# Substitutions in a nanobody designed against a PucR family regulator

The target was a PucR family transcriptional regulator from Actinomadura, possibly a single domain of it.

Target sequence: MEPGFRDALLATLETWLECEGSAARAADRLFCHRNTVLNRLRKIEQLTGRTLARPGDLVELVLALSALRLHGAADGAHAEGPPARNGDGRPSR

Starting nanobody, numbered sequentially along the chain: QVQLQESGGGLVQAGDSLRLSCTTSGSGSSPSIVGWFRQAPGEEREFGASITFLGFSTYADSVKGRFTISRDNAKNTVYLQMNSLKAEDTAVYYCAAPDPSKRVGGKEVIYWGQGTQVTVSS

Here is the predicted structure of the unmutated complex.
Amino acid sequence: MEPGFRDALLATLETWLECEGSAARAADRLFCHRNTVLNRLRKIEQLTGRTLARPGDLVELVLALSALRLHGAADGAHAEGPPARNGDGRPSR
Amino acid sequence: QVQLQESGGGLVQAGDSLRLSCTTSGSGSSPSIVGWFRQAPGEEREFGASITFLGFSTYADSVKGRFTISRDNAKNTVYLQMNSLKAEDTAVYYCAAPDPSKRVGGKEVIYWGQGTQVTVSS
């Protein structure tokens, strides 16, 4: 698994949701181009088999993100899982 | 308005590690995302890493594998652990966060800390 690529996808989904579905606003917050956001969102749909425009699929992804908060730095003081130092950061779908 | 304060900079030797802290405060909640940037003398300010509220991080290629960004939302603090430091990492390091309540030209205003100097000898 490529943790840096997965984290970039999840950061993008989280930010896009906070921006009420605006790729342009999400890109500004993520310090990247809007097309990067769109490509990452499309990749999420490909990897999960979900369609972000379908409300049921979107709710499921939001619930999955909320479950992941229990393992992040929000409450546990956990360091973010390190990217593999010797890995190339190769994407893993 | 969000306020950010960096700390933890200093003078170290190449190969050393250093941990920077960015404490956020101000009216409202913790920022949704915090980024670390750096500016070497005579250079443009450059993205290093960012972390979202839920803890998902991204890195510039130049620091990937050596730097780790993390976040403690209970302390309103974002950390940058910098390992295997090189002379080229010498810069002023800034943390930055958007203010969702303020826009100029259709873009959210980004608030910056005052910066902390990191100097890597040899």
């Amino acid at each position: 698994m490529e943790p840096g690529f997965r984290d970039a996808l999840l950061a993008t989904l989280e930010t896009w949701l906070e921006c009420e579905g605006s790729a342009a606003r999400a890109a500004d917050r993520l310090f990247c181009h809007r097309n990067t956001v769109l490509n990452r969102l499309r990749k999420i749909e490909q990897l999960t088999g979900r369609t972000l425009a379908r409300p049921g699929d979107l709710v499921e992804l939001v619930l999955a993100l909320s479950a992941l908060r229990l393992h992040g730095a929000a409450d546990g003081a956990h360091a973010e899982g390190p990217p593999a130092r010797n890995g190339d950061g190769r994407p893993s779908r | 308005q969000v306020q950010l304060q960096e700390s933890g900079g200093g003078l170290v030797q190449a190969g050393d590690s250093l941990r920077l802290s960015c404490t956020t405060s101000g009216s409202g909640s913790s920022p949704s995302i915090v980024g670390w940037f750096r500016q070497a003398p005579g250079e443009e300010r450059e993205f290093g890493a960012s972390i979202t509220f839920l803890g998902f991080s991204t890195y510039a290629d130049s620091v990937k594998g050596r730097f780790t960004i993390s976040r403690d939302n209970a302390k309103n603090t974002v950390y940058l652990q910098m390992n295997s430091l090189k002379a080229e990492d010498t810069a002023v390091y800034y943390c930055a966060a958007p203010d969702p309540s303020k826009r100029v030209g259709g873009k959210e205003v980004i608030y910056w800390g005052q910066g902390t100097q990191v100097t890597v000898s040899s």

None of these binders was made or assayed, so every structure and outcome is a prediction.

## Candidate 1: F53V and S57D

Both substitutions fell in the binder's CDR2, where F53 rested against target R69 and S57 made a backbone hydrogen bond with target D7. The pair was predicted to be strongly deleterious. No reliable binding mode emerged, perhaps because the new aspartate was repelled by D7, although the lost aromatic ring could also have mattered.

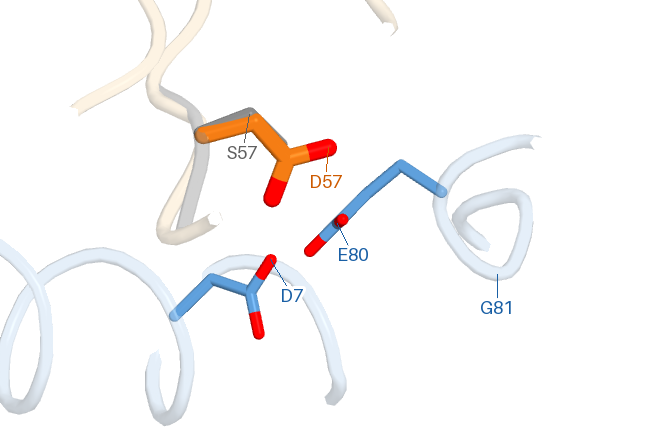
S57D overlaid on the earlier pose near target D7, with the old side chain gray, the new one orange and target residues blue. Dashes in these pictures mark polar contacts in a single prediction; a bond that most other predictions lack is treated as absent in the text.

## Candidate 2: F53W and E108T

In the starting design, still the template, F53 touched target R69, while E108 in CDR3 formed salt bridges with target R25 and R29. This candidate came out behind in the prediction. The binder moved, leaving W53 only grazing target E14. T108 hydrogen-bonded to target D28, and binder P100 gained a backbone hydrogen bond with R29, but these neutral interactions probably could not replace the salt bridges.

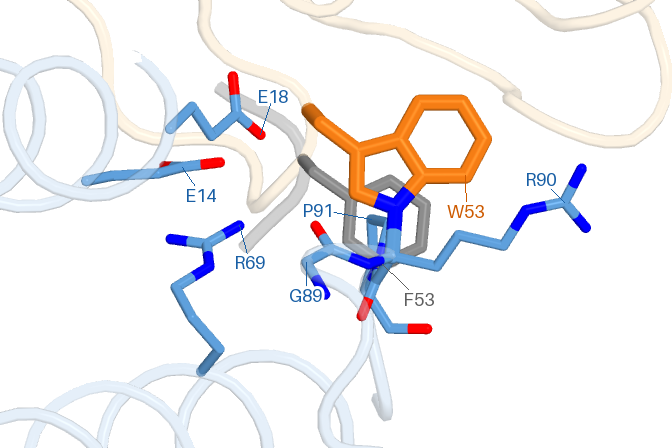
F53W with target E14, E18 and R69.

## Candidate 3: L54F and E108P

L54 in CDR2 lay against target E14, L65 and R69, with a backbone hydrogen bond to E14, and E108 paired with target R25 and R29. The prediction was for severe damage, and the complex could not be modelled with confidence. Phenylalanine may have fitted the leucine's site poorly, while proline removed a charge and constrained the backbone.

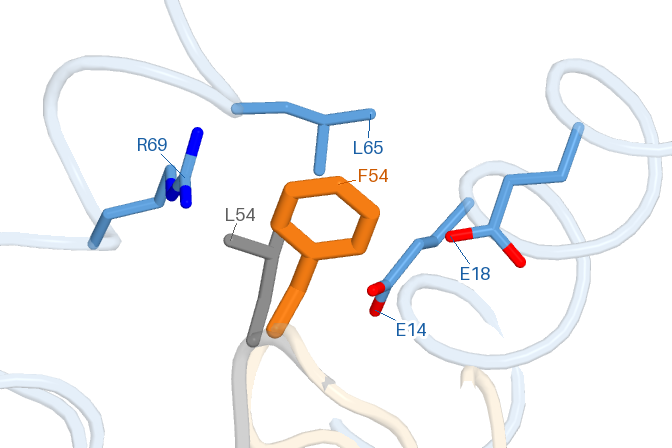
L54F overlaid on the earlier pose among target E14, L65 and R69.

## Candidate 4: S32K and K107R

S32 in CDR1 only brushed target E18 and R29, and K107 in CDR3 formed a salt bridge with target D28. Together the substitutions were predicted to be beneficial, and this candidate became the template. In an adjusted pose, K32 reached E18 and R107 kept the bridge to D28. A long, positive side chain plausibly suited the acidic E18, though either substitution could have supplied the gain.

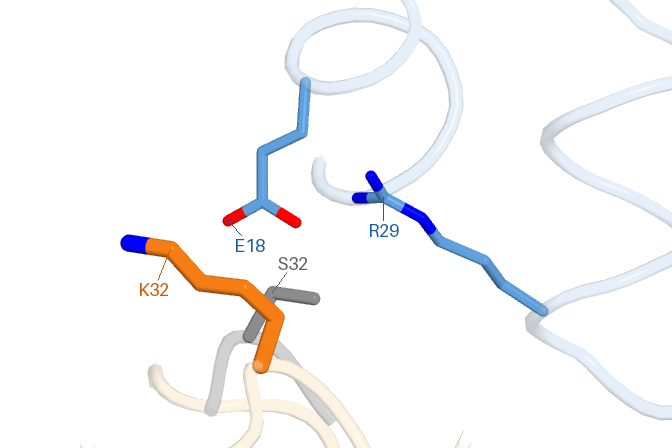
S32K beside target E18 and R29.

## Candidate 5: F53R and L54V

In the new template, F53 just skimmed target E14, while L54 retained its contacts with target E14, L65 and R69. The candidate fell far behind in the prediction, with no dependable placement on the target. Valine may have been too short to fill the leucine's site, and arginine brought a positive charge toward R69.

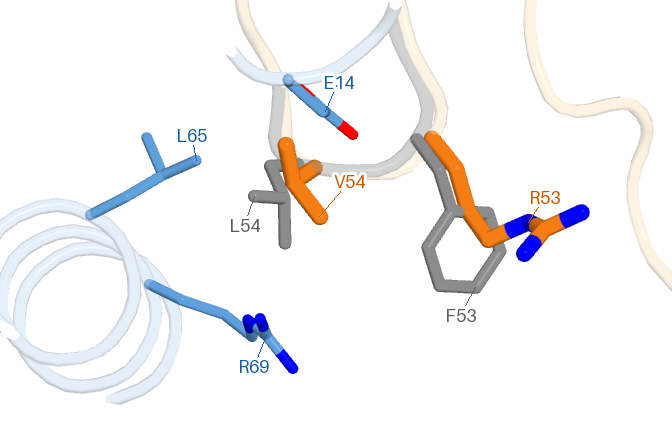
F53R and L54V overlaid on the earlier pose near target E14, L65 and R69.

## Candidate 6: I33M and P98E

I33 in CDR1 leaned on target R29 and L30, and P98 in CDR3 also touched R29. Replacing both was predicted to be highly deleterious. The docking became uncertain, even though glutamate could in principle pair with R29. Losing proline's rigidity and the branched shape at position 33 may have unsettled the loops.

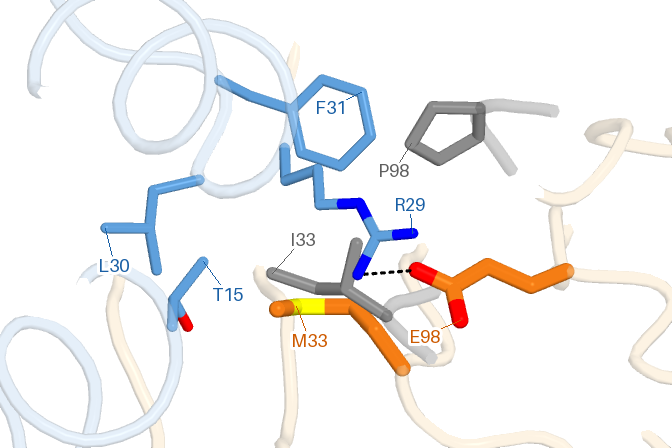
I33M and P98E with target T15, R29, L30 and F31.

## Candidate 7: T52R and F53S

T52 in CDR2 sat against target A11 and E14 and hydrogen-bonded to E14, which F53 touched only lightly. A large deleterious effect was predicted, and no convincing complex formed. Despite its complementary charge, arginine was probably too bulky for a position so close to the target helix, though F53S may have contributed.

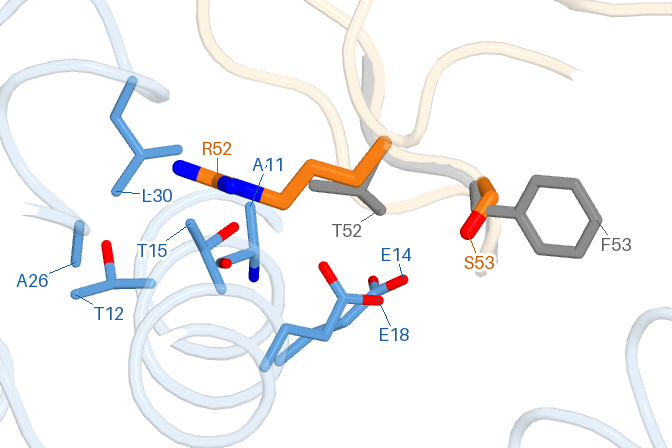
T52R and F53S overlaid on the earlier pose near target A11, E14 and T15.

## Candidate 8: S57P and T58I

S57 hydrogen-bonded to target D7, and its CDR2 neighbor T58 made glancing contact with target A8, A11 and R40. This pair came out ahead in the prediction and was carried forward as the template.

As the binder resettled, P57 lay against D7 and I58 covered A8 and A11. Binder I33 gained contact with target T15, while F56 lost touch with D7. Covering the exposed alanines with a hydrophobic side chain, perhaps helped by a stiffer loop, apparently outweighed the lost hydrogen bonds.

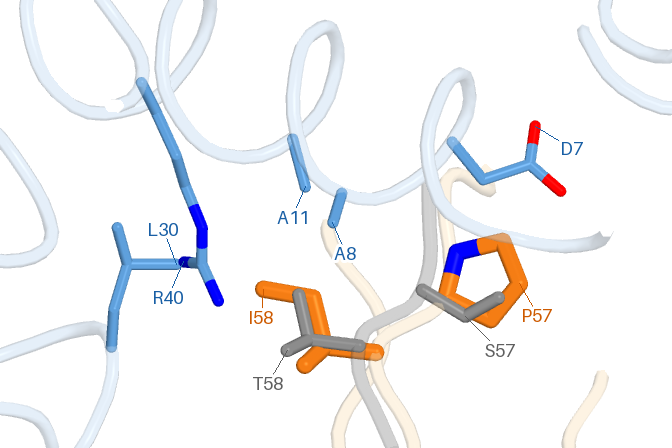
S57P and T58I with target D7, A8 and A11.

## Candidate 9: I33P and F56Y

I33 now touched target T15, R29 and L30, and F56 in CDR2 covered target L10 and A11. The substitutions were predicted to be very damaging. In the altered pose, P33 kept only R29 and binder K32 left target E18. However, Y56 held its contacts and added target L65, and binder A96 reached target F31, so contacts alone hardly explained the drop. Proline may have distorted CDR1, or the tyrosine hydroxyl may have been costly to bury.

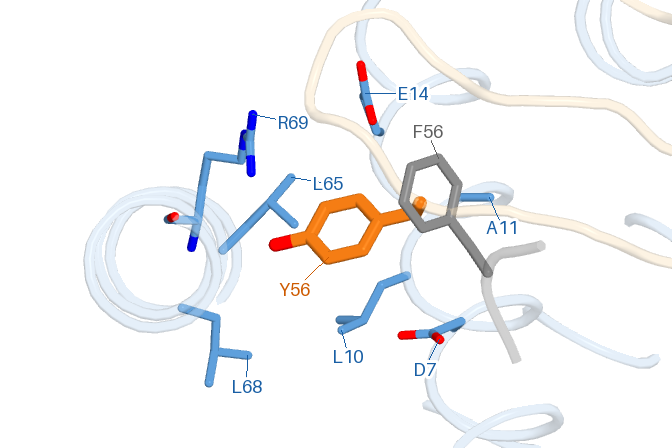
F56Y among target L10, A11 and L65.

## Candidate 10: R107N and E108Q

These CDR3 neighbors each made a salt bridge, R107 with target D28 and E108 with target R29. The prediction put the candidate far behind the template, without a trustworthy pose. Amides can hydrogen-bond but carry no charge, so the result suggested that this site depended on charge pairing.

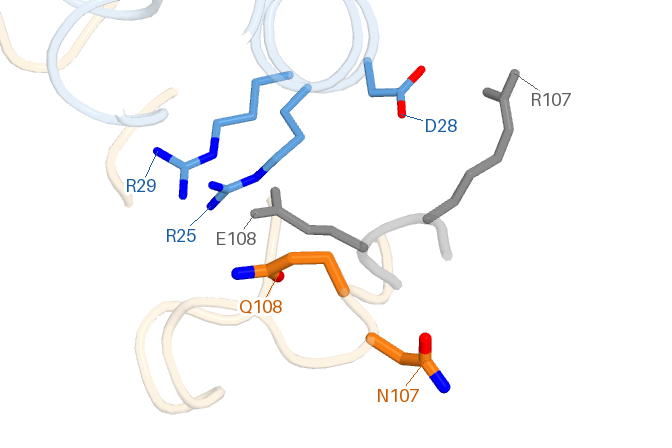
R107N and E108Q overlaid on the earlier pose near target R25, D28 and R29.

## Candidate 11: K32H and I58H

K32 lay along target E18, and I58 covered target A8 and A11. Two histidines were predicted to be strongly deleterious. H32 touched target E14, T15 and E18 and hydrogen-bonded to E14, but H58 only skirted target A8, L30 and R40. The movement also separated binder I33 from T15 and E108 from target R29. A polar ring was probably a poor cover for the alanines.

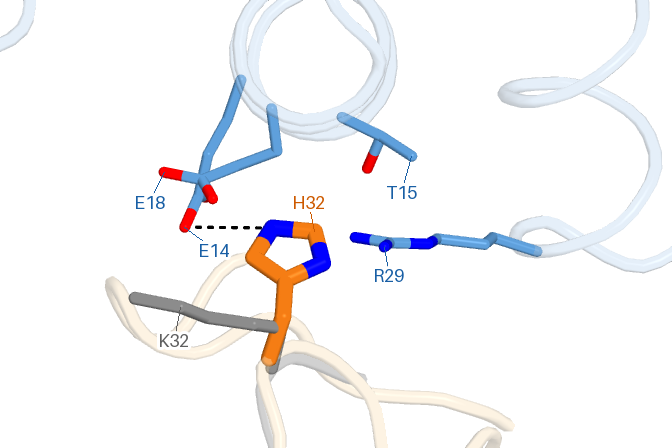
K32H with target E14, T15 and E18.

## Candidate 12: F56D and R107Y

F56 rested on target L10 and A11, while R107 formed its salt bridge with target D28. Heavy damage was predicted, and the binder could not be placed reliably. The likely causes were a carboxylate facing a hydrophobic patch near the acidic target D7, and the loss of D28's positive partner.

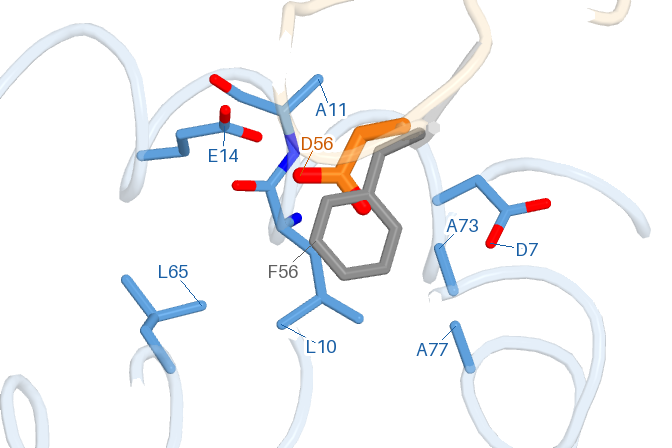
F56D overlaid on the earlier pose near target D7, L10 and A11.

## Candidate 13: F56S and E108Q

Here F56, on target L10 and A11, was replaced along with E108, the partner of target R29. This combination was predicted to be severely deleterious and left the binding mode unresolved. Serine presumably exposed the hydrophobic patch, while glutamine gave up the salt bridge.

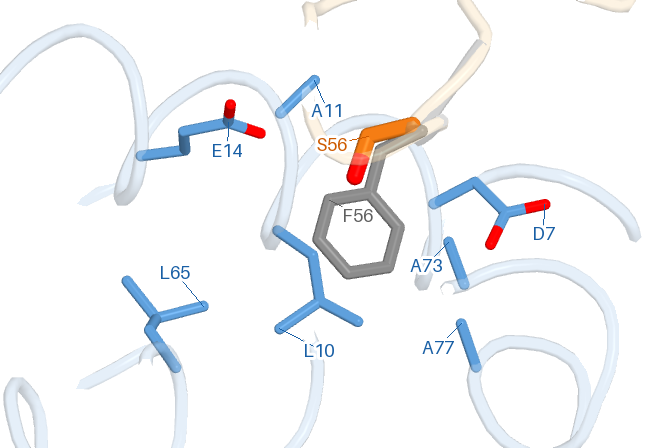
F56S overlaid on the earlier pose near target L10, A11 and L65.

## Candidate 14: F56H and I58L

F56 and I58 together covered target A8, L10 and A11. Their replacements came out far behind in the prediction. Both kept those contacts, and H56 added a hydrogen bond to target D7, while a change in pose took binder I33 away from target T15. That did little to explain so large a loss, but histidine's polarity or leucine's different branching may have worsened the fit.

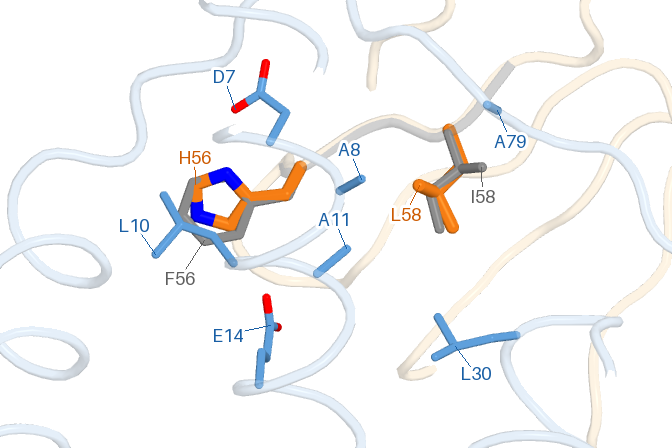
F56H and I58L near target D7, A8, L10 and A11, with the old binder overlaid on the new pose.

## Candidate 15: P98Y and E108W

P98 and E108 both touched target R29, the latter through a salt bridge. The two aromatic substitutions were predicted to be highly damaging, and no credible pose was found. Large rings may have crowded R29 while costing CDR3 both a rigid residue and a negative charge.

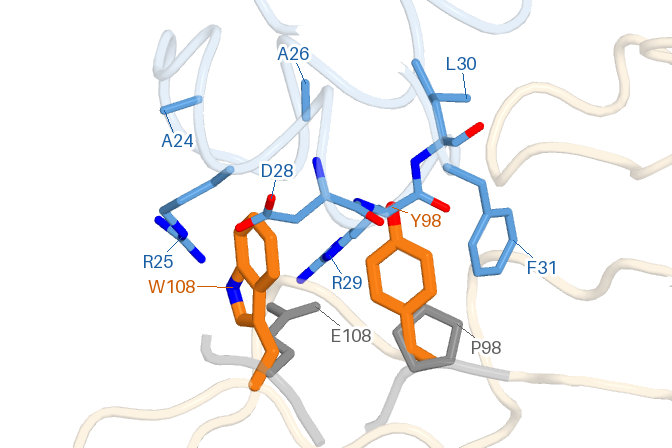
P98Y and E108W overlaid on the earlier pose near target R25, D28 and R29.

## Candidate 16: I33T and T52S

I33 contacted target T15, R29 and L30, while T52 touched target A11 and E14 and hydrogen-bonded to E14. The pair was predicted to be advantageous, making this the template.

T33 kept only R29, and S52 retained A11 and the hydrogen bond. The gains appeared elsewhere as the binder repositioned: A96 in CDR3 met target F31, and E108 added contact with target R25 and a backbone hydrogen bond with target D28. Smaller side chains, still branched at 33 and still bearing a hydroxyl at 52, may have let CDR3 settle closer.

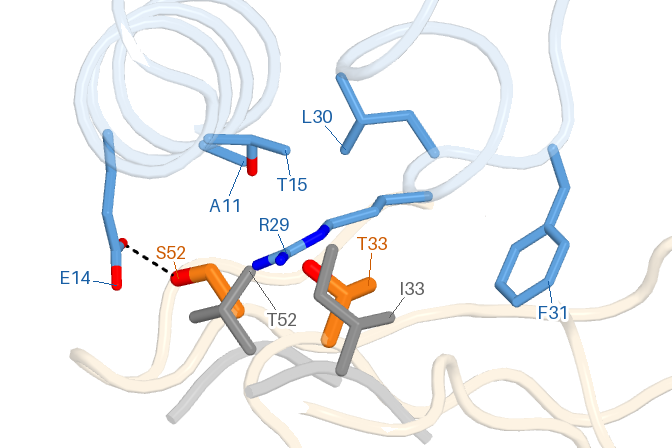
I33T and T52S with target A11, E14, R29 and L30.

## Candidate 17: F53I and A96L

F53 made a backbone hydrogen bond with target E14, and A96 touched target F31. The prediction placed this candidate behind the template. Both interactions survived and binder R107 drew closer to target D28, but K32, T33 and E108 lost contact with target E18, R29 and R25, respectively. The larger leucine may have nudged the binder away, although F53I could not be ruled out.

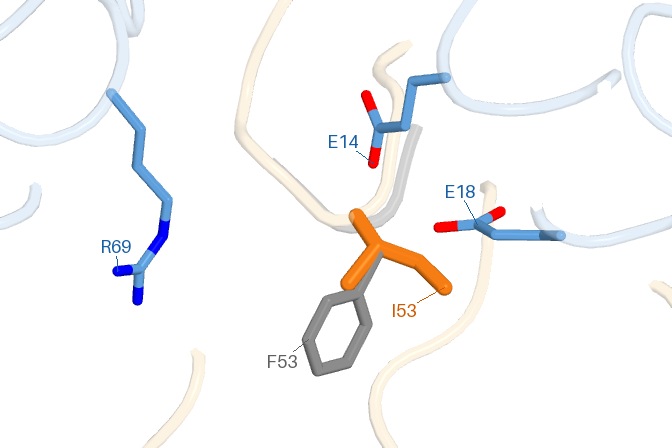
F53I with target E14, E18 and R69.

## The final design

Candidate 16 was the best overall, carrying S32K, I33T, T52S, S57P, T58I and K107R. It came out far ahead of the starting nanobody in the prediction, with a confidently modelled interface.

Final sequence: QVQLQESGGGLVQAGDSLRLSCTTSGSGSSPKTVGWFRQAPGEEREFGASISFLGFPIYADSVKGRFTISRDNAKNTVYLQMNSLKAEDTAVYYCAAPDPSKRVGGREVIYWGQGTQVTVSS

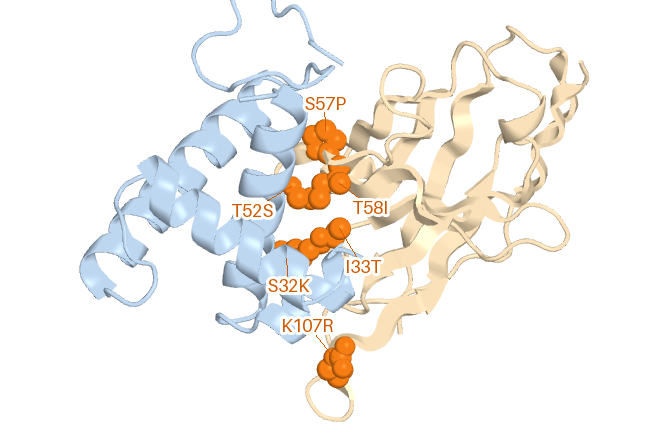
The final complex, with the target pale blue, the binder pale orange and the substituted side chains as orange spheres.

## What this target wants from a binder

Because substitutions always came in pairs, preferences at single positions remain inferences.

The predictions favored hydrophobic cover from CDR2: F56 over target L10, A11, L65 and L68, I58 over target A8 and A11, and P57 against target D7. They also favored a small hydroxyl side chain at binder position 52 to hydrogen-bond with target E14, alongside F53 and L54, which bonded to E14 through the backbone. Every candidate that replaced F53, L54 or F56 lost ground.

Charge matching was favored in CDR3, with a positive residue at 107 for target D28 and glutamate at 108 for target R25 and R29. In CDR1, the preferred design placed lysine at 32 beside target E18, and its compact T33 joined P98 against R29. Target F31 was surrounded by binder F37, F47, S50, A96 and I110, of which only A96 was varied.

The predictions disfavored more polar side chains at binder positions 56 and 58, neutral ones at 107 and 108, and added bulk at 52, 96 and 98.